An arginine on a helix near a group of loop cysteines marks one side of the binding site on the target, a bacterial NIF system FeS cluster assembly NifU N-terminal domain-containing protein. The other side is formed by the target's N-terminal helix, which mixes hydrophobic and charged side chains.

The target sequence is: MISLYQERILDYYRNPRNRGTLSSPDFSSGMVNPSCGDAVSIQGTVKGDRVELCLFEGKGCVISQAMASMLTQQVVGKTIADIQNMDAEYMLSLLGMDLGPTRLKCALLPLEALKKGLSELRTESA

The starting design, a helical minibinder of 88 residues, is: DRRLERFFEILEDLGITEEERARVKRLIERVYERGGTITREDVRELLDIVPNMPIANAYTVIFLVAQNDRQLEYLERAYERYRRERQQ

Predicted starting complex, target first:
């Protein structure tokens, strides 16, 4: 039985959206997961309380790389608060499949890197 | 088959040896020809191929071999057990 989840995930892996770096990011953060052999960095810009641009770089398995590409696509235009409320359930729904504990960490790595980067932003509150 | 072609394109770009790539392609073809059934012999062949790869490449190969979520979890657990036993 052939699974449809493979085709979508492989498309994002082979044709990543938002892969790259920025010269003057407002936030930049990286995370590694030795259990999967993954490394992901997330960079972006913020306008007001919303993410304006979000790019990633990385090396790793198909799941971590595809998730980074999907996540960076989803967060453009979202508030920092909404992103900080994203969780494993959100990421698994975006991926379209269930994962065991080890591979769940691979799928969450980009989200953890993004949340870390956003949490390290200096406050611009009025 | 167009799915096999996409899998093989990913394998061509993966940092693995030609021998490893050829063995993975044959394994994927056998699993596909059986309608997606993965045998114990297939698992043994997979575990003979992947240990010399970087871990991320091994997981990518496993992802390409698995035909559904249940097989993916099964193969990943087998690979992780193999790695733990080699560290004893």
């Amino acid at each position: 039985m052939i699974s449809l989840y493979q085709e979508r995930i492989l498309d994002y892996y082979r044709n990543p959206r938002n892969r790259g770096t920025l010269s003057s990011p407002d936030f930049s953060s990286g995370m590694v997961n030795p259990s999967c052999g993954d490394a992901v960095s997330i960079q972006g810009t913020v306008k007001g309380d919303r993410v304006e641009l979000c790019l990633f770089e990385g090396k790793g398995c198909v799941i971590s790389q595809a998730m980074a590409s999907m996540l960076t696509q989803q967060v453009v235009g979202k508030t920092i608060a909404d992103i900080q409320n994203m969780d494993a359930e959100y990421m698994l729904s975006l991926l379209g499949m269930d994962l065991g504990p080890t591979r769940l960490k691979c799928a969450l790595l980009p989200l953890e890197a993004l949340k870390k980067g956003l949490s390290e932003l200096r406050t611009e509150s009025a | 088959d167009r799915r096999l072609e996409r899998f093989f394109e990913i394998l061509e770009d993966l940092g693995i040896t030609e021998e490893e790539r050829a063995r993975v392609k044959r394994l994927i073809e056998r699993v596909y020809e059986r309608g997606g059934t993965i045998t114990r012999e297939d698992v043994r062949e997979l575990l003979d191929i992947v240990p010399n790869m970087p871990i991320a490449n091994a997981y990518t190969v496993i992802f390409l071999v698995a035909q559904n979520d249940r097989q993916l979890e099964y193969l990943e657990r087998a690979y992780e057990r193999y790695r733990r036993e080699r560290q004893q």

Each trial applies a set of swaps to the best binder design so far, called the reference. All structures and outcomes are computed, by predicting each complex and evaluating its interface, and none is measured.

Trial 1, Glu76→Arg + Glu80→Leu, alters binder helix 5, where Glu76 forms a salt bridge with target Arg103 and Glu80 rests against target Thr102. The variant is a far poorer predicted binder and cannot be placed reliably on the target. Repulsion between the two arginines is a likely cause, although the leucine may contribute.

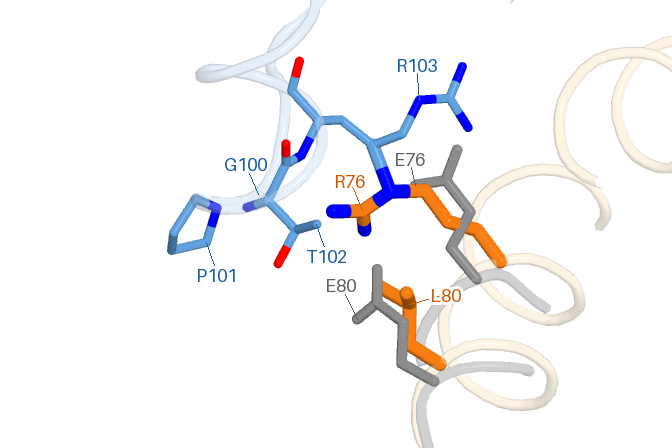
Glu76→Arg + Glu80→Leu beside target Thr102 and Arg103, with old side chains in gray, new ones in orange and target residues in blue. These views use one predicted model apiece and draw its polar contacts as dashes; the description keeps to bonds found in a majority of the models.

In trial 2, Leu72→Asn + Glu76→Lys replaces the same glutamate and a leucine that grazes target Tyr5 and Met97. A large predicted loss follows, again without a dependable pose. Both trials put a positive charge opposite target Arg103, which suggests that binder position 76 should stay acidic.

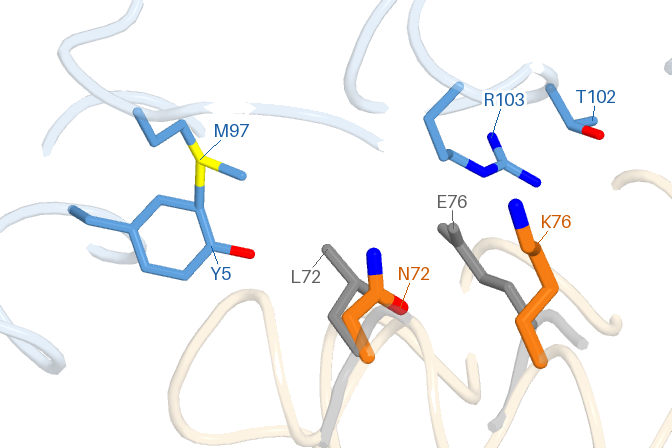
Leu72→Asn + Glu76→Lys with target Tyr5, Met97 and Arg103.

Trial 3 makes Tyr59→Glu + Phe63→Glu in binder helix 4. The tyrosine lies against target Cys36 and Arg103, and the phenylalanine sits in a largely hydrophobic patch that includes target Ile9, Leu10, Val62, Ile63 and Met97. The pair is predicted to impair binding severely, and no clear binding mode emerges. Burying a carboxylate in that patch is probably costly, though both rings are lost at once.

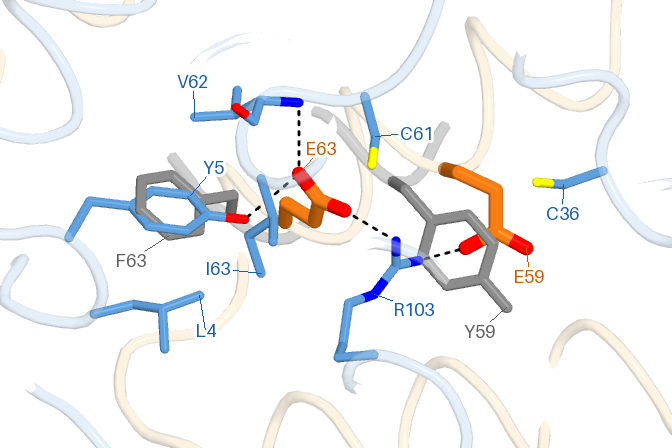
Tyr59→Glu + Phe63→Glu among target Cys36, Val62, Ile63 and Arg103.

Trial 4 is Ile10→Val + Thr60→Ser + Glu76→Asp. The isoleucine, in binder helix 1, contacts target Leu10 and Arg14, the threonine hydrogen-bonds to the backbone of target Val62, and the glutamate pairs with target Arg103. The result is a large predicted gain, and this design becomes the reference. Each shorter side chain keeps its interactions, while the valine adds target Tyr13 and the serine settles against target Val62. Binder Tyr59 and Glu80 also make new interactions around target Thr102 and Arg103. Trimming side chains while preserving their chemistry may let the helices seat better, but no single swap can take the credit.

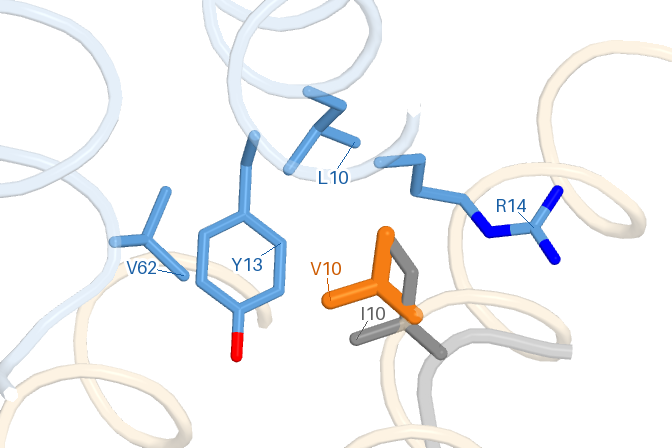
Ile10→Val with target Leu10, Tyr13, Arg14 and Val62.

Trial 5 combines Leu4→Ser + Glu9→Leu + Leu72→Arg. Binder Leu4 brushes target Ile2, binder Glu9 forms a salt bridge with target Arg14, and binder Leu72 lightly touches a patch including target Met97 and Arg103. Predicted binding is greatly impaired. The serine has no lasting contact, and the new leucine meets target Arg14 without the charge pair. The arginine hydrogen-bonds to the backbone of target Asp98 but lies close to target Arg103, so poorer electrostatics at both ends of the site may outweigh that bond.

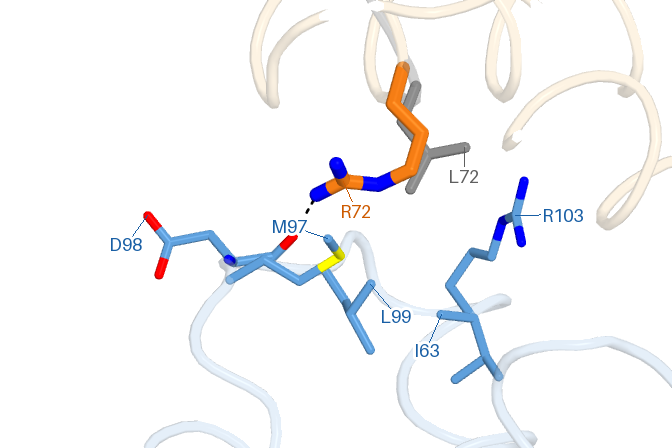
Leu72→Arg near target Met97, Asp98 and Arg103.

In trial 6, Val10→Trp + Gln67→Lys + Glu80→Thr replaces the valine against target Leu10, Tyr13 and Arg14, a loop glutamine skimming the target's N-terminus, and a glutamate hydrogen-bonded to target Thr102. Predicted binding is about the same, and the reference stands. The tryptophan additionally reaches target Val62, the lysine stays peripheral, and the threonine loses the hydrogen bond. Binder position 10 appears to have room for a large ring, though gains and losses may cancel.

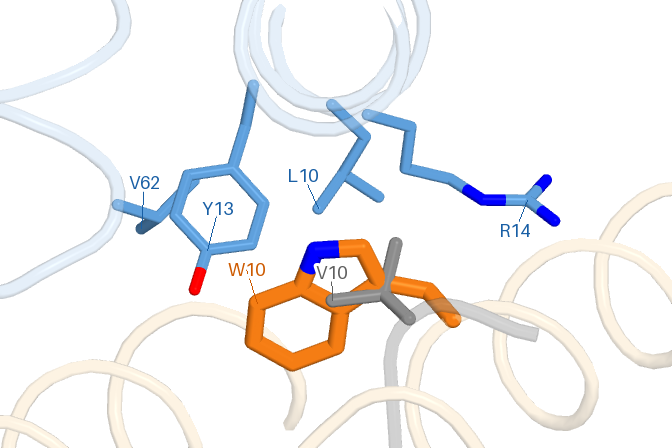
Val10→Trp beside target Leu10, Tyr13, Arg14 and Val62.

Trial 7 applies Tyr59→Trp + Ser60→Lys + Leu64→Ile to binder helix 4. The tyrosine touches target Cys36, Thr102 and Arg103, the serine bonds to the backbone of target Val62, and the leucine meets target Leu10. This is a much poorer predicted binder, with an uncertain placement. Enlarging two adjacent residues plausibly crowds the target's cysteine-bearing loops.

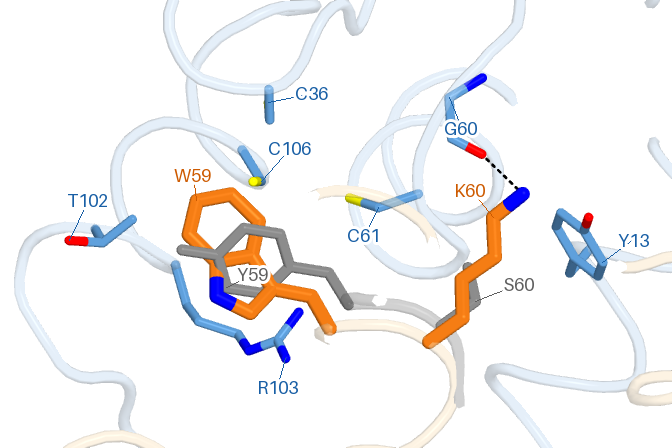
Tyr59→Trp + Ser60→Lys with target Tyr13, Cys36, Cys61 and Arg103.

Trial 8 introduces Arg3→Lys + Ala66→Asn + Glu73→Val. The arginine pairs with target Glu7 and bonds to the backbone of target Ile2, the alanine's backbone bonds to target Gln6, and the glutamate just reaches target Gly100. The predicted loss is large. Lysine may be unable to reproduce arginine's spread of hydrogen bonds, but without a trustworthy pose the cause remains open.

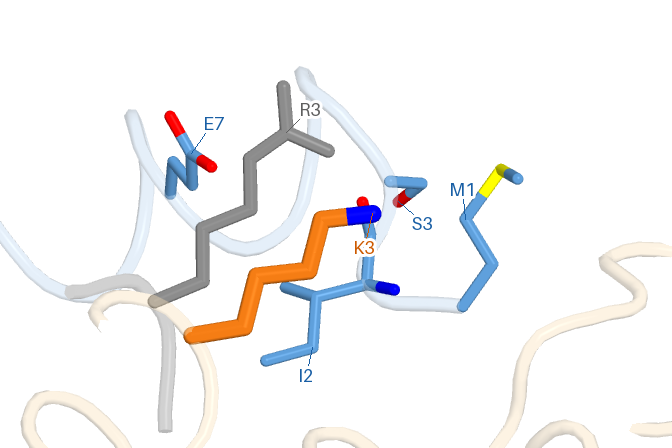
Arg3→Lys laid onto the reference pose, near target Met1, Ile2, Ser3 and Glu7.

In trial 9, Arg6→Tyr + Ser60→Gln exchanges another salt-bridge partner of target Glu7 and the serine beside target Val62. The swaps are predicted to impair binding sharply. The tyrosine lies against target Arg14, and the glutamine hydrogen-bonds to target Tyr13 and the backbone of target Gly60, yet binder Ala56 loses contact with target Gly37 and Gly60. A long residue at binder position 60 may push helix 4 off these loops, which would also fit the lysine result.

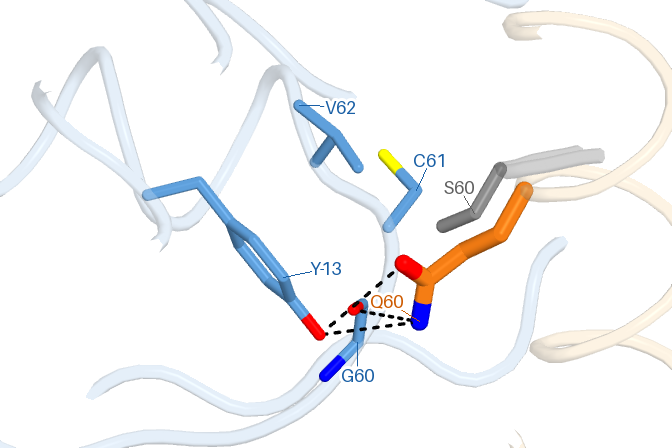
Ser60→Gln among target Tyr13, Gly60, Cys61 and Val62.

Trial 10, Phe7→Lys + Tyr59→His, replaces one ring against target Ile2 and Leu10 and another against target Cys36, Thr102 and Arg103. The variant is a better predicted binder and takes over as the reference. The lysine retains only target Ile2, while the histidine stays against target Arg103, still bonding to it through the binder backbone. A smaller ring may fit more easily here, but the contacts, which only diminish, do not explain the gain.

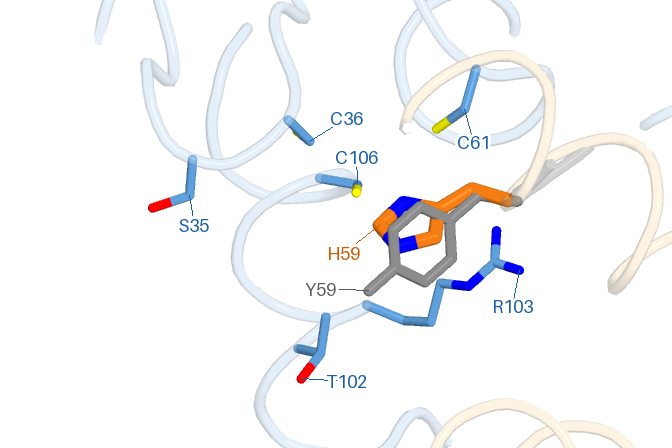
Tyr59→His with target Cys36, Cys61, Thr102, Arg103 and Cys106.

Trial 11 is Glu5→Arg + Asp13→Met + Gln67→Pro. The glutamate has no consistent partner, the aspartate forms a salt bridge with target Arg14, and the glutamine skims the target's N-terminus. Predicted binding is essentially unchanged, so the swaps are not kept. The arginine remains free, the methionine lies along target Tyr13 and Arg14, and the proline makes a backbone-to-backbone hydrogen bond with target Ser3. These additions may simply offset the lost salt bridge.

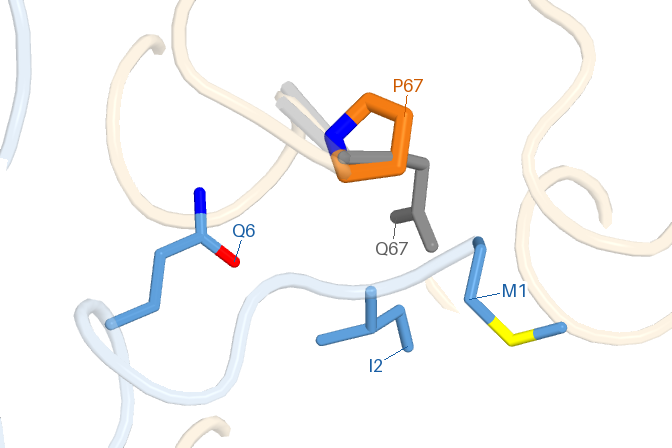
Gln67→Pro near target Met1, Ile2 and Gln6.

In trial 12, Arg6→Leu + Asp13→Met + Glu73→Thr replaces the salt-bridge partners of target Glu7 and Arg14, along with a glutamate now bonded to the backbone of target Gly100. The combination is predicted to improve binding and becomes the reference. The leucine spans target Glu7, Leu10 and Arg14, the methionine again covers target Tyr13 and Arg14, and the threonine hardly reaches target Gly100. Nonpolar side chains seem to suit this target helix, whose charged residues also offer aliphatic stems. Since the methionine brings no net gain in trial 11, the other swaps probably matter, though neither is isolated.

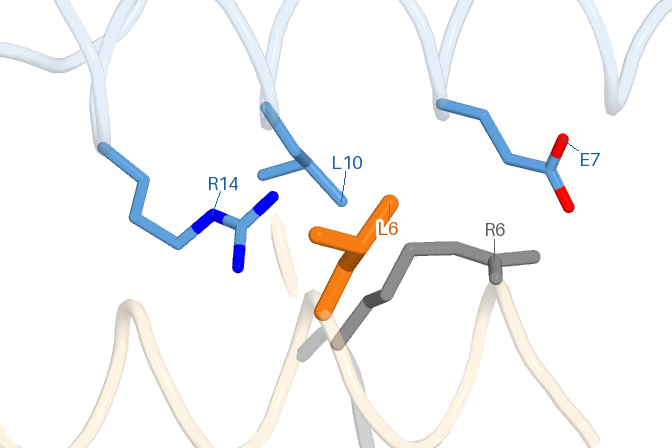
Arg6→Leu beside target Glu7, Leu10 and Arg14.

Trial 13, Leu14→Phe + Phe63→Tyr, changes a loop leucine touching target Tyr13 and the phenylalanine in the hydrophobic patch. There is no clear predicted gain or loss, and the reference is retained. The new phenylalanine adds target Val62, while the tyrosine keeps the patch except for target Met97. Binder Ala66 loses its bond to target Gln6. In contrast to glutamate, tyrosine preserves the ring, which probably explains why it is tolerated.

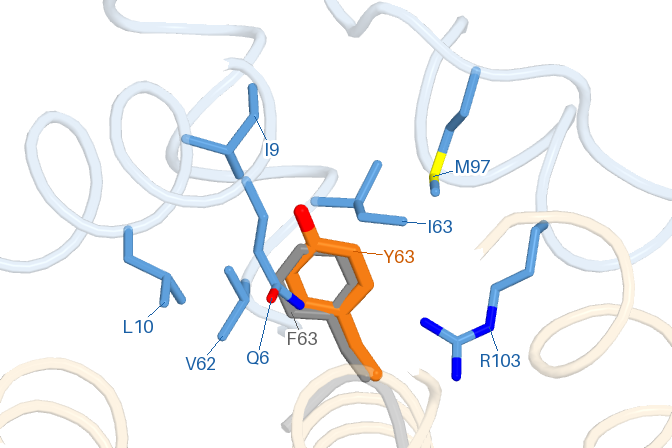
Phe63→Tyr among target Gln6, Ile9, Leu10, Val62, Ile63 and Met97.

Trial 14 makes Met13→Gly + Phe63→Tyr + Glu80→Asp, altering the same phenylalanine, the methionine on target Tyr13 and Arg14, and a glutamate now only grazing target Thr102. The variant is roughly level with the reference in predicted binding and is not adopted. The glycine makes no stable contact, the tyrosine sits as before, and the aspartate hydrogen-bonds to target Thr102. Either the methionine contributes little or the other swaps compensate.

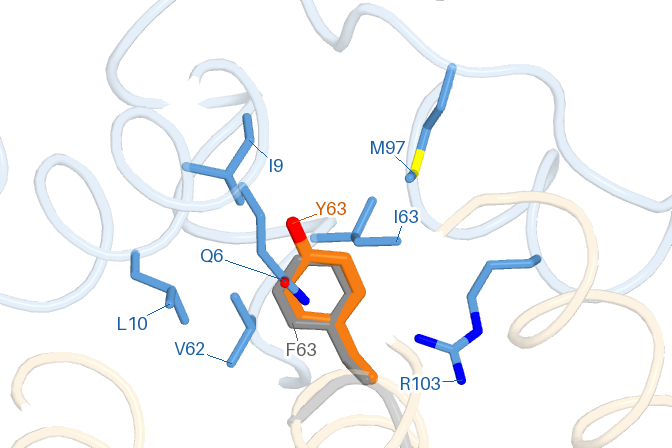
Phe63→Tyr in this variant, with target Ile9, Leu10, Val62, Ile63 and Met97.

Trial 15 applies Val10→Leu + Met13→Asp + Thr73→Asp. The valine contacts target Leu10 and Tyr13, the methionine covers target Tyr13 and Arg14, and the threonine brushes target Gly100. A large predicted loss results. The new leucine adds target Arg14 and Val62, binder Asp13 regains its salt bridge, and binder Asp73 stays marginal. Elsewhere, binder Leu6 parts from target Leu10, and binder Leu72 from target Arg103. The binder may have shifted, but bulk alone is an unlikely cause because tryptophan is tolerated at position 10 in trial 6.

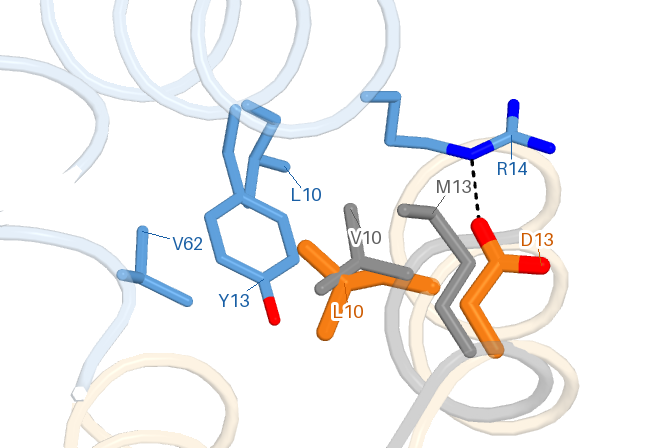
Val10→Leu + Met13→Asp with target Leu10, Tyr13, Arg14 and Val62.

Trial 16 is Leu64→Thr + Asp69→Leu + Leu72→Arg. Binder Leu64 lightly touches target Gln6 and Leu10, binder Asp69 meets target Met97 and bonds to the backbone of target Asp98, and binder Leu72 rests on target Arg103. The design is a far poorer predicted binder, with no well-defined pose. As in trial 5, an arginine at position 72 may repel target Arg103, and removing the aspartate could add to the cost.

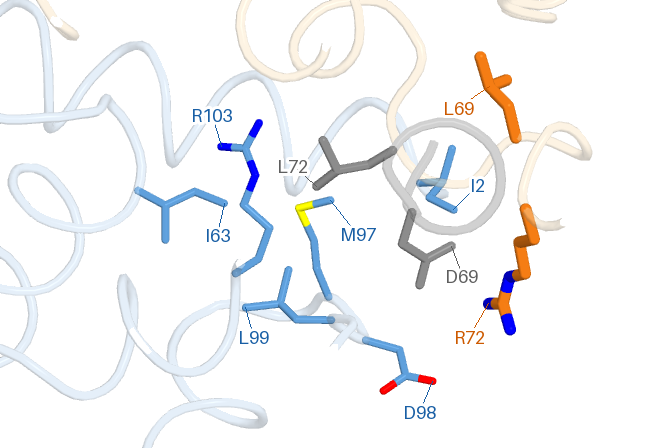
Asp69→Leu + Leu72→Arg laid onto the reference pose, near target Met97, Asp98 and Arg103.

The best design overall is that of trial 12, a far better predicted binder than the start, with a confidently modelled interface. It carries Arg6→Leu + Phe7→Lys + Ile10→Val + Asp13→Met + Tyr59→His + Thr60→Ser + Glu73→Thr + Glu76→Asp, accumulated in trials 4, 10 and 12.

Its sequence is: DRRLELKFEVLEMLGITEEERARVKRLIERVYERGGTITREDVRELLDIVPNMPIANAHSVIFLVAQNDRQLTYLDRAYERYRRERQQ

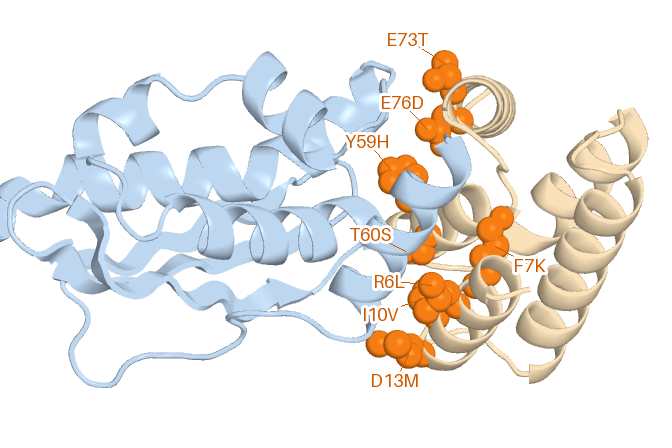
The whole final complex, with the target in pale blue, the binder in pale orange and side chains that differ from the start as orange spheres.

Because the swaps come in groups, the preferences at single positions are inferences. The predictions favor a binder whose helix 4 places an aromatic ring, phenylalanine or tyrosine, at position 63 against target Ile9, Leu10, Val62 and Ile63. Beside it, they favor a small hydroxyl residue at position 60 for the backbone of target Val62, and a compact ring such as histidine at 59. On binder helix 1, leucine at 6 and valine at 10 cover the surface around target Leu10, and glutamate at 9 pairs with target Arg14, while position 13 is more permissive. On binder helix 5, an acid at 76 and leucine at 72 suit target Arg103, with aspartate at 69 bonding to the neighboring target loop. The predictions disfavor positive charge at binder positions 72 and 76, long side chains at 60, and acids in place of the rings at 59 and 63.